Designing a minibinder against a thioester reductase domain protein

The target was a thioester reductase (TE) domain-containing protein from Actinomycetota, possibly just one domain of it.

Target sequence: MIAEALAGKRVAVTGATGFLGTALVERLLRSVPDCELVLLVRPGRRASAADRARREIFRNDCFDRLRSEVGDRFDAEVERRVRVVAGDVAVDGLGLGDEDRPLFASADVVVHSGGRELRLARRHRSRGQSPRSGAGGRPAS

Starting binder sequence: MLEGLVDFAEGLIETGDEVAAAILAAILEGLEERAESSLERRMMRVARRLVEQVTPEGFRRLYRVLSAGLEAERSGDYEALEREIERVERELNQ

Computed backbone of the complex, before any changes:
């Protein structure tokens, strides 16, 4: 189901350090080996977005299964499949820098998670625009 | 957490989006694996099985189960949630 739906797709996730986002990231990495992930992570005062992702997402116990399955290659697999971009959902344009904005905009699917929110947006194939809905697809970004 | 899941399920009822259904199914599987109580695990499992049907009725029943969970969390009374889970389990031949 999930592998067919997202095979070869780029999936962006906001709120990936949250409970739901982390569960989704693990399942995508484990079950959809040919998808790419873009994770929006708010940097800390003394930690980069990448450092926070490493500590708060990929050290989560839910990755114990995947680490066991891929062994020493786990870090390389994450490096290959995952791009972490610094941003903030509370800021206009998600606070993305100029280099990261095109990457995030290229996502086929955007999953917004965090706090009380879980919603999905889909990139429109004709590059038109669709109304936003909770679980319905809509253009990325 | 349950608030976001309820809102997502409501959107599934409105759109029937199969990609969204797949995303929610993946999340529910992870939550089922990480559940700390038997009731929570059962709730996540039936929710996952309902969303995996990818049908309007499956999405509506998914919404009812998750909404019952949210109400139970807010009230501290889990009887209605447990009855809803049991109903779905019987229908799924659990």
């Amino acid at each position: 189901m999930i592998a067919e739906a997202l095979a070869g797709k780029r999936v962006a996730v906001t709120g990936a350090t949250g409970f739901l986002g982390t569960a989704l990231v693990e399942r995508l990495l484990r079950s959809v080996p040919d998808c790419e992930l873009v994770l929006l992570v708010r940097p800390g005062r003394r930690a980069s977005a990448a450092d926070r992702a490493r500590r708060e997402i990929f050290r989560n116990d839910c990755f114990d299964r995947l680490r066991s399955e891929v062994g020493d290659r786990f870090d390389a697999e994450v490096e290959r499949r995952v791009r972490v971009v610094a941003g903030d959902v509370a800021v206009d344009g998600l606070g993305l820098g100029d280099e990261d904005r095109p990457l995030f905009a290229s996502a086929d699917v955007v999953v917004h998670s965090g706090g009380r929110e879980l919603r999905l947006a889909r990139r429109h194939r004709s590059r038109g625009q669709s109304p936003r809905s909770g679980a319905g697809g809509r253009p990325a970004s | 957490m349950l608030e976001g899941l309820v809102d997502f399920a409501e959107g599934l009822i409105e759109t029937g989006d199969e990609v969204a259904a797949a995303i929610l199914a993946a999340i529910l599987e992870g939550l089922e694996e990480r559940a700390e109580s038997s009731l929570e695990r059962r709730m996540m499992r039936v929710a996952r099985r309902l969303v995996e049907q990818v049908t309007p009725e499956g999405f509506r029943r998914l919404y009812r189960v998750l909404s019952a969970g949210l109400e139970a969390e807010r009230s501290g009374d889990y009887e209605a949630l447990e009855r809803e889970i049991e109903r779905v389990e019987r229908e799924l031949n659990q």

All structures and outcomes here were computed rather than measured, with a model's score for the interface serving as a prediction of binding.

The first design changed the binder's phenylalanine 8 to histidine and alanine 21 to leucine. Phe8, in the first helix, lay against target Leu118, Arg119, Leu120 and Ala135, while Ala21, in the second, only grazed target Met1. By the score, this design was far inferior to the starting binder, which remained the template for further changes. It could not be placed reliably on the target. Histidine is smaller and more polar than phenylalanine and may have suited the leucine patch poorly, though the two changes could not be separated.

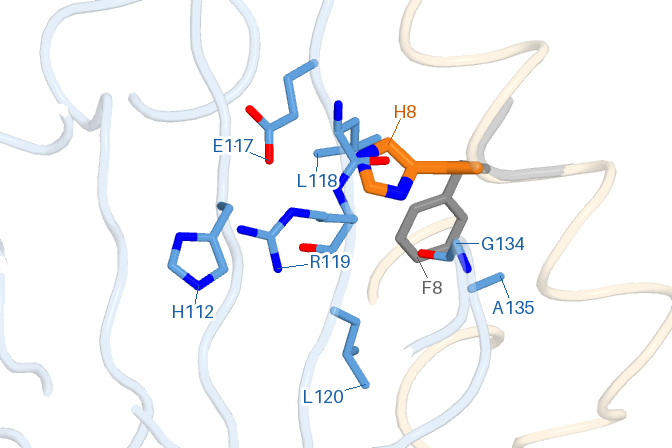
Phenylalanine 8 to histidine, overlaid on the template's pose near target Leu118, Arg119 and Leu120, with the old side chain gray, the new one orange and target residues blue. Each close-up shows one of several predicted models, with close polar atoms joined by dashes; the text counts only contacts that most of the models share.

Next, isoleucine 23 and leucine 24, in the binder's second helix, both became methionine. Ile23 nestled among target Leu24, Val111 and Leu120, whereas the binder's Leu24 just brushed target Leu118. The pair proved far inferior, with no dependable pose. Methionine is hydrophobic too, but its flexible, unbranched chain may have fitted the pocket less snugly than isoleucine.

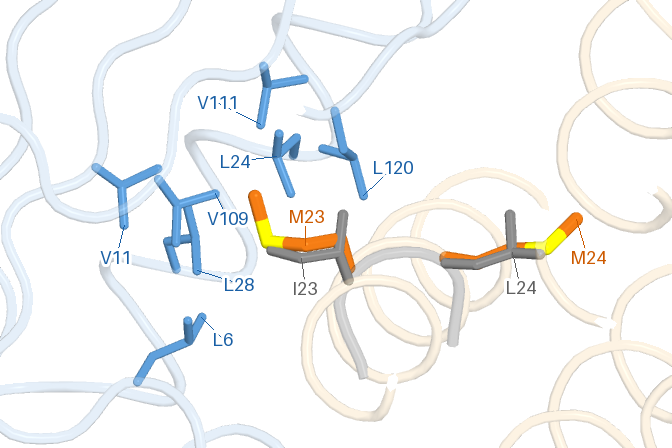
Isoleucine 23 and leucine 24 to methionine, with target Leu24, Val111 and Leu120.

Glycine 11 to tryptophan came with alanine 20 to proline. Gly11 lightly touched target Ala135, and Ala20 rested on the same residue. The score put this design far below the template, and its placement was uncertain. Proline lacks the amide hydrogen that helices rely on and may have distorted the second helix, while tryptophan may have found too little room.

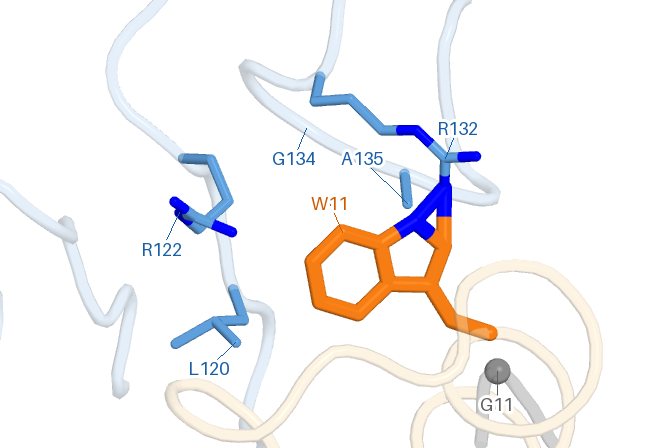
Glycine 11 to tryptophan, with target Leu120, Gly134 and Ala135.

In the first helix, leucine 5 was changed to phenylalanine and phenylalanine 8 to tryptophan. Leu5 skimmed target Leu20 and Leu118, beside the patch covered by Phe8. The result was inferior by the score. Phe5 met target Leu118, but Trp8 kept only Leu120. The binder shifted, gaining a few contacts elsewhere but losing the backbone hydrogen bond between its Gly4 and target Arg116. The larger rings probably kept the helix from seating as before.

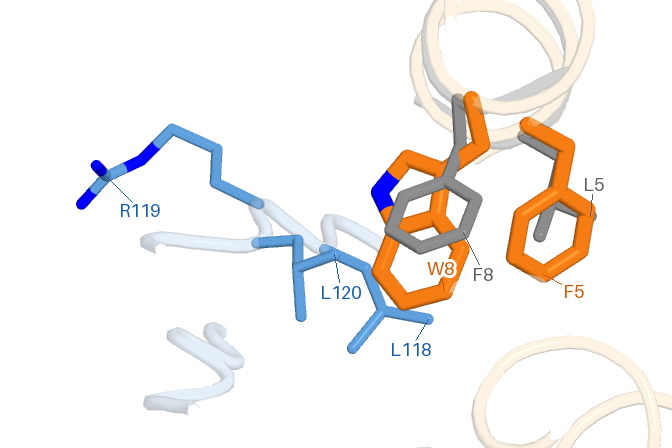
Leucine 5 to phenylalanine and phenylalanine 8 to tryptophan, with the old binder overlaid on the new pose beside target Leu118, Arg119 and Leu120.

Another design paired aspartate 7 to alanine with isoleucine 23 to phenylalanine. Asp7 had no lasting contact, and Ile23 occupied the hydrophobic pocket. This one scored as far inferior. Ala7 grazed target Ala135, and Phe23 kept isoleucine's partners while adding target Leu6, Val11 and Val109. Touching more residues need not mean fitting better, and the rigid ring may have crowded the pocket.

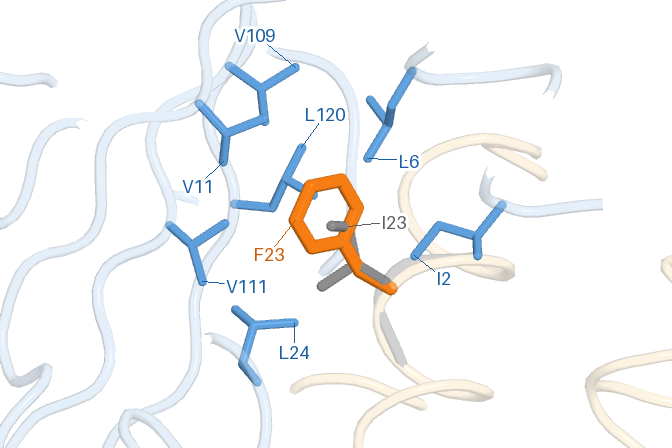
Isoleucine 23 to phenylalanine, among target Leu6, Val11, Leu24, Val109, Val111 and Leu120.

Farther along the second helix, glutamate 29 became methionine and glycine 30 became arginine. Glu29 had formed a salt bridge with target Arg27, while Gly30 had no steady partner. The design was superior by the score and became the template. Met29 lay against target Ile2 and Arg27. The binder's Arg30 reached target Ala23, Glu26 and Cys62, forming a salt bridge with Glu26 and a hydrogen bond to the Cys62 backbone, despite the like charge of target Arg30 nearby. The binder's Glu33 also gained a salt bridge to target Arg27, and its Arg34 one to target Asp61. This wider network, and the removal of a flexible glycine from a helix, could explain the gain, although neither change was tested alone.

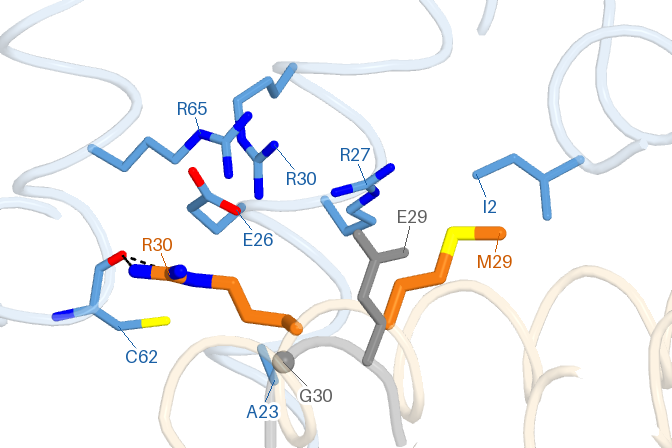
Glutamate 29 to methionine and glycine 30 to arginine, with target Ile2, Ala23, Glu26, Arg27 and Cys62.

On this template, leucine 2 was changed to phenylalanine and methionine 29 to aspartate. Leu2 made no regular contact, while Met29 spanned target Ile2 and Arg27. The score judged the design inferior. Phe2 stayed clear of the target. Asp29 formed salt bridges with target Arg27 and Arg30 but gave up Ile2, and the binder's Arg30 no longer packed against target Cys62. The charge pairs apparently did not repay the lost packing.

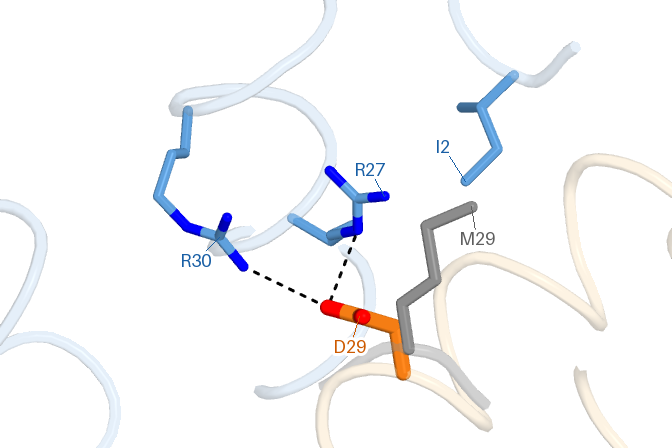
Methionine 29 to aspartate, with target Ile2, Arg27 and Arg30.

Methionine 29 to aspartate was then combined with aspartate 7 to asparagine, at a position off the interface. Again the design was inferior to the template. Asn7 found no partner, and Asp29 made the same trade of Ile2 for salt bridges. Two similar results with different noncontacting companions pointed to Asp29 as the likely cause.

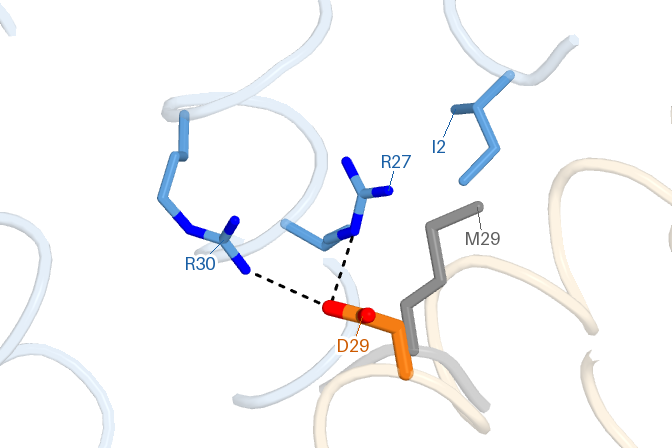
Methionine 29 to aspartate, beside target Ile2, Arg27 and Arg30.

The following design changed arginine 30 to methionine and glutamate 33 to asparagine. The binder's Arg30 held target Glu26 and Cys62, and its Glu33 formed salt bridges with target Arg27, Arg30 and Arg65. The outcome was far inferior, with no trustworthy pose. Neither neutral replacement could make a salt bridge, which probably undid this charged part of the interface.

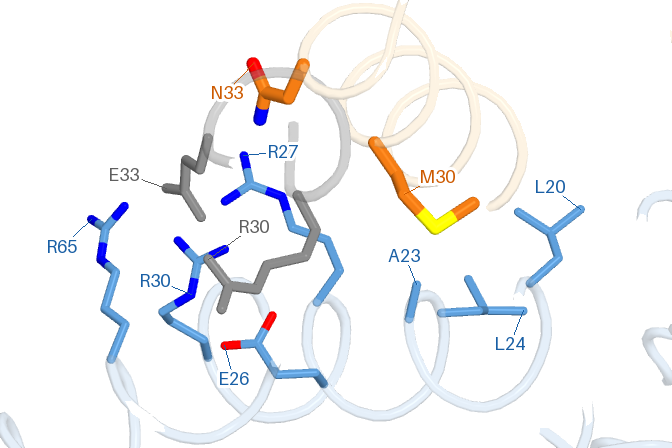
Arginine 30 to methionine and glutamate 33 to asparagine, with target Glu26, Arg27, Arg30 and Arg65.

Leucine 2 to phenylalanine returned alongside valine 54 to lysine. Leu2 had no steady contact, and Val54, in a loop, only brushed target Met1. By the score this design was superior, and it took over as the template with both changes. Phe2 still made no lasting contact, while Lys54 settled against target Met1. Lysine's long hydrocarbon stem may have supplied extra reach, but so small a difference in contacts did not fully explain the result.

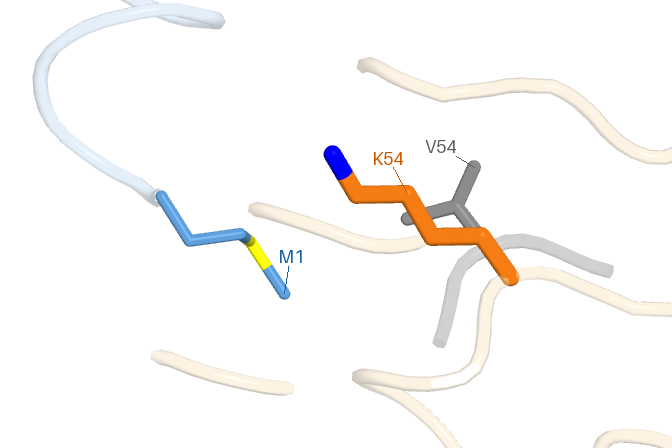
Valine 54 to lysine, with target Met1.

Isoleucine 27 to tyrosine was tried with arginine 30 to lysine. Ile27 sat against target Leu24 and Leu118, and the binder's Arg30 engaged target Ala23, Glu26 and Cys62. This design came out far inferior and could not be positioned with confidence. Tyrosine may have been too large and polar for the leucine surface. Lysine kept the charge but lacked arginine's broad hydrogen-bonding group, so either change could have been responsible.

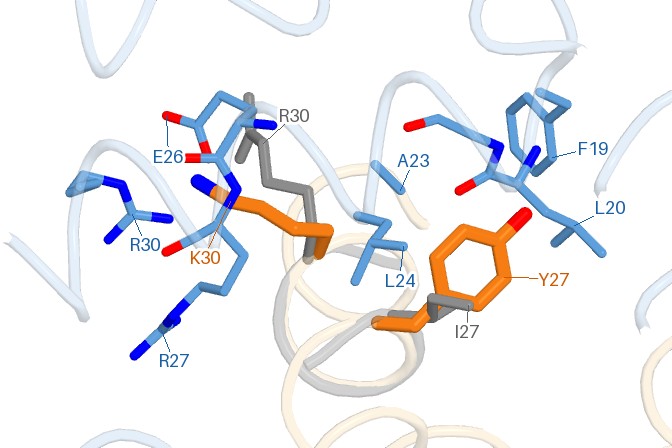
Isoleucine 27 to tyrosine and arginine 30 to lysine, overlaid on the template's pose near target Leu20, Ala23, Leu24 and Glu26.

Then came isoleucine 23 to methionine and methionine 29 to isoleucine. Ile23 now touched target Leu6 as well as Leu24, Val111 and Leu120, and Met29 still lay on target Ile2 and Arg27. The swap was far inferior by the score, leaving no reliable pose. It preserved the binder's composition, so side-chain shape at one or both positions probably mattered.

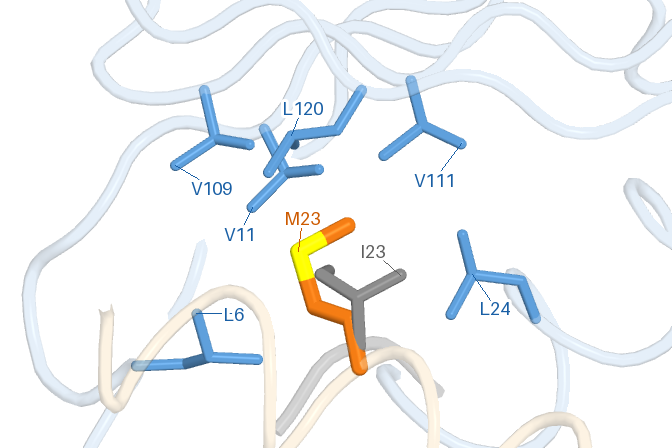
Isoleucine 23 to methionine, with target Leu6, Leu24, Val111 and Leu120.

Glutamate 18 and glutamate 33 were each shortened to aspartate. Glu18 grazed target Ala5, while Glu33 paired with three target arginines. The design ranked as far inferior. Asp18 lightly touched target Ala5 and Arg122, and Asp33 kept target Arg27 and Arg65 but lost Arg30. The charge was unchanged, suggesting that the shorter reach was costly.

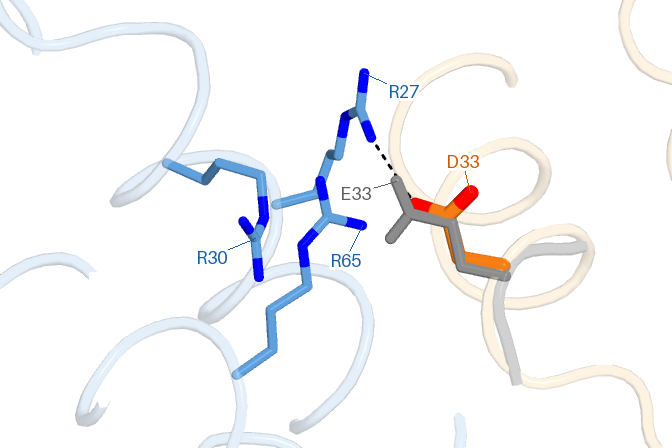
Glutamate 33 to aspartate, with target Arg27, Arg30 and Arg65.

Valine 19 to tryptophan accompanied methionine 29 to aspartate. Val19, early in the second helix, contacted target Lys9, Val109 and Arg122, and Met29 covered target Ile2 and Arg27. The score found this design far inferior. Trp19 added target Ala5, Leu6 and Asp108, with a hydrogen bond to the Ala5 backbone. Asp29 paired only with target Arg27, which lost its salt bridge to the binder's Glu33. The drop exceeded those seen earlier with Asp29, so tryptophan's bulk may have added to the cost.

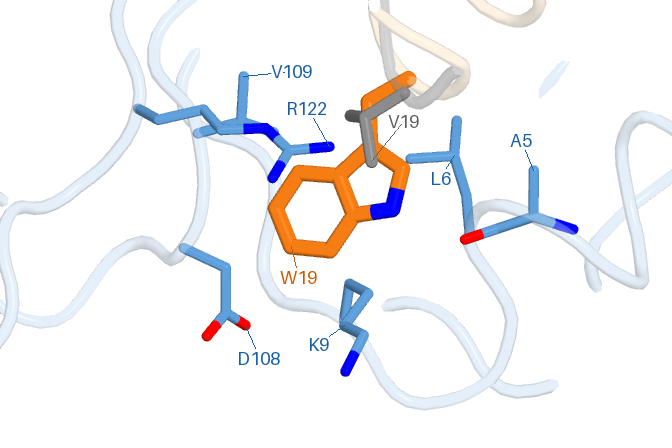
Valine 19 to tryptophan, with target Ala5, Leu6, Lys9, Asp108, Val109 and Arg122.

Glycine 4 was changed to isoleucine and glutamate 33 to tryptophan. Gly4 shared a backbone hydrogen bond with target Arg116, and Glu33 faced the arginine cluster. Against the template, the design was far inferior. Ile4 packed against target Leu20, Arg116 and Leu118, but the hydrogen bond disappeared, as did the salt bridge from the binder's Glu3 to Arg116. Trp33 merely leaned on target Arg65. Added bulk seemed a poor exchange for polar links at both sites.

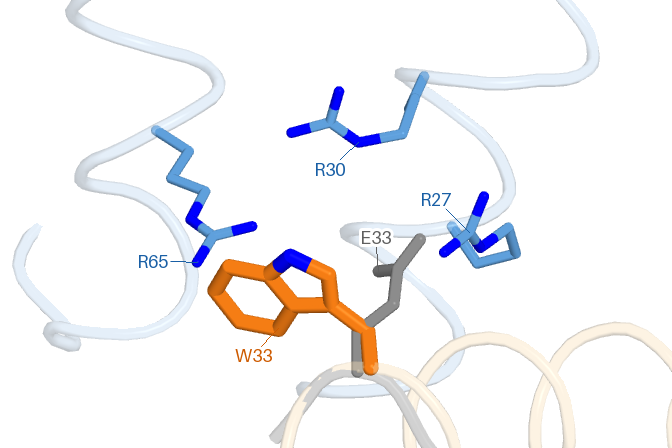
Glutamate 33 to tryptophan, with target Arg27, Arg30 and Arg65.

Methionine 29 to arginine was paired with glutamate 33 to asparagine. Both original residues touched target Arg27, Met29 by packing and Glu33 by a salt bridge. This design was far inferior by the score, and its pose was unresolved. Adding a positive charge and removing a negative one beside the target's arginines probably favored repulsion.

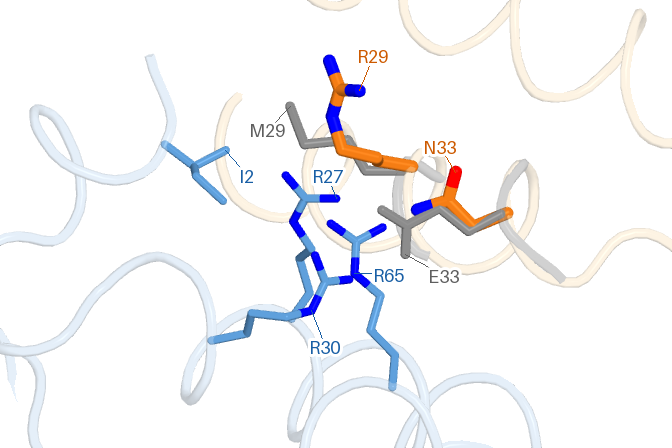
Methionine 29 to arginine and glutamate 33 to asparagine, overlaid on the template's pose near target Ile2, Arg27, Arg30 and Arg65.

Alanine 20 became methionine, and glutamate 33 became arginine. In this template Ala20 sat against target Leu120, while Glu33 held its three salt bridges. A far inferior score followed, without a credible pose. Arg33 would have faced like charges, and Met20 may have been too long for a closely packed site.

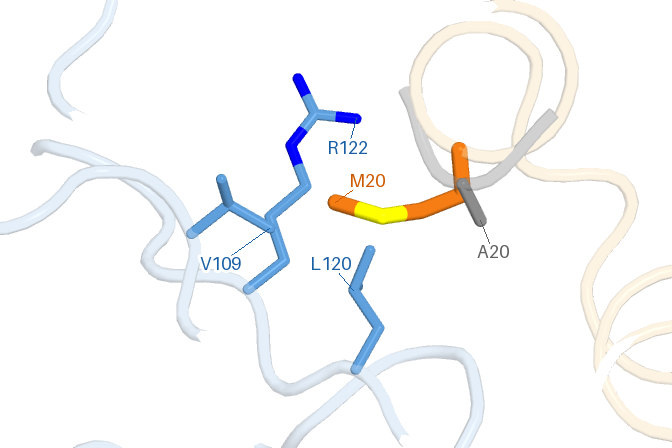
Alanine 20 to methionine, overlaid on the template's pose near target Val109, Leu120 and Arg122.

Methionine 29 and glutamate 33, which between them touched target Ile2, Arg27, Arg30 and Arg65, were both changed to aspartate. The result was far inferior to the template. Asp29 formed salt bridges with target Arg27 and Arg30 but left Ile2, and Asp33 had no steady contact at all. Extra negative charge apparently could not replace the reach of the longer side chains.

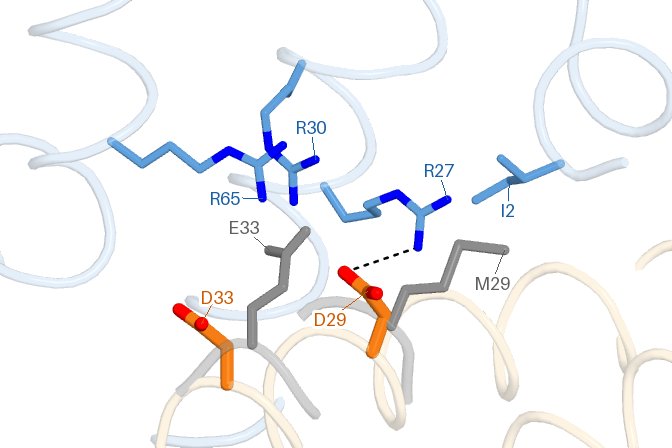
Methionine 29 and glutamate 33 to aspartate, with target Ile2, Arg27, Arg30 and Arg65.

The best design overall carried leucine 2 to phenylalanine, glutamate 29 to methionine, glycine 30 to arginine and valine 54 to lysine. It was far superior to the starting binder by the score, and its interface was predicted with confidence.

Final binder sequence: MFEGLVDFAEGLIETGDEVAAAILAAILMRLEERAESSLERRMMRVARRLVEQKTPEGFRRLYRVLSAGLEAERSGDYEALEREIERVERELNQ

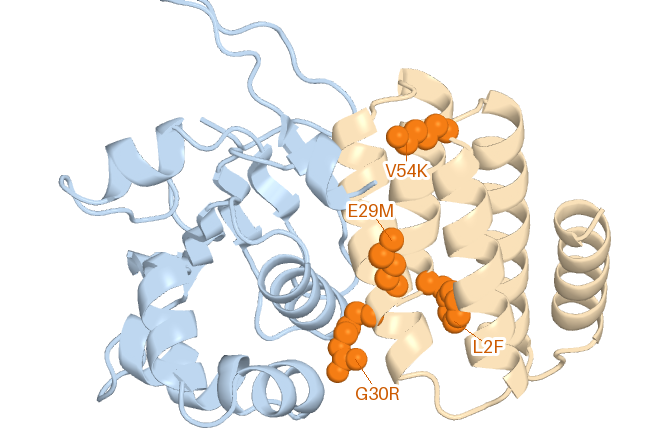
The final complex, with the target pale blue, the binder pale orange and the side chains that differ from the start shown as orange spheres.

The predictions favored a binder that covered the target's hydrophobic surface with closely fitting side chains: Phe8 over target Leu118 and Leu120, Ile23 in the pocket of target Leu6, Leu24, Val111 and Leu120, and Ile27 against target Leu24 and Leu118. They favored keeping binder positions 4, 19 and 20 small, with Gly4 hydrogen bonded to the backbone of target Arg116. Around the charged patch, they favored long side chains: hydrophobic Met29 across target Ile2 and Arg27, positive Arg30 toward target Glu26 and the Cys62 backbone, and negative Glu33 among target Arg27, Arg30 and Arg65. Lys54 against target Met1, which arrived with Phe2, was a less certain preference.

Because the changes came in pairs, each of these assignments remained an inference. The predictions weighed against larger rings at closely packed sites, proline in the second helix, aspartate or arginine at position 29, and shortening, neutralizing or reversing the charge of Glu33.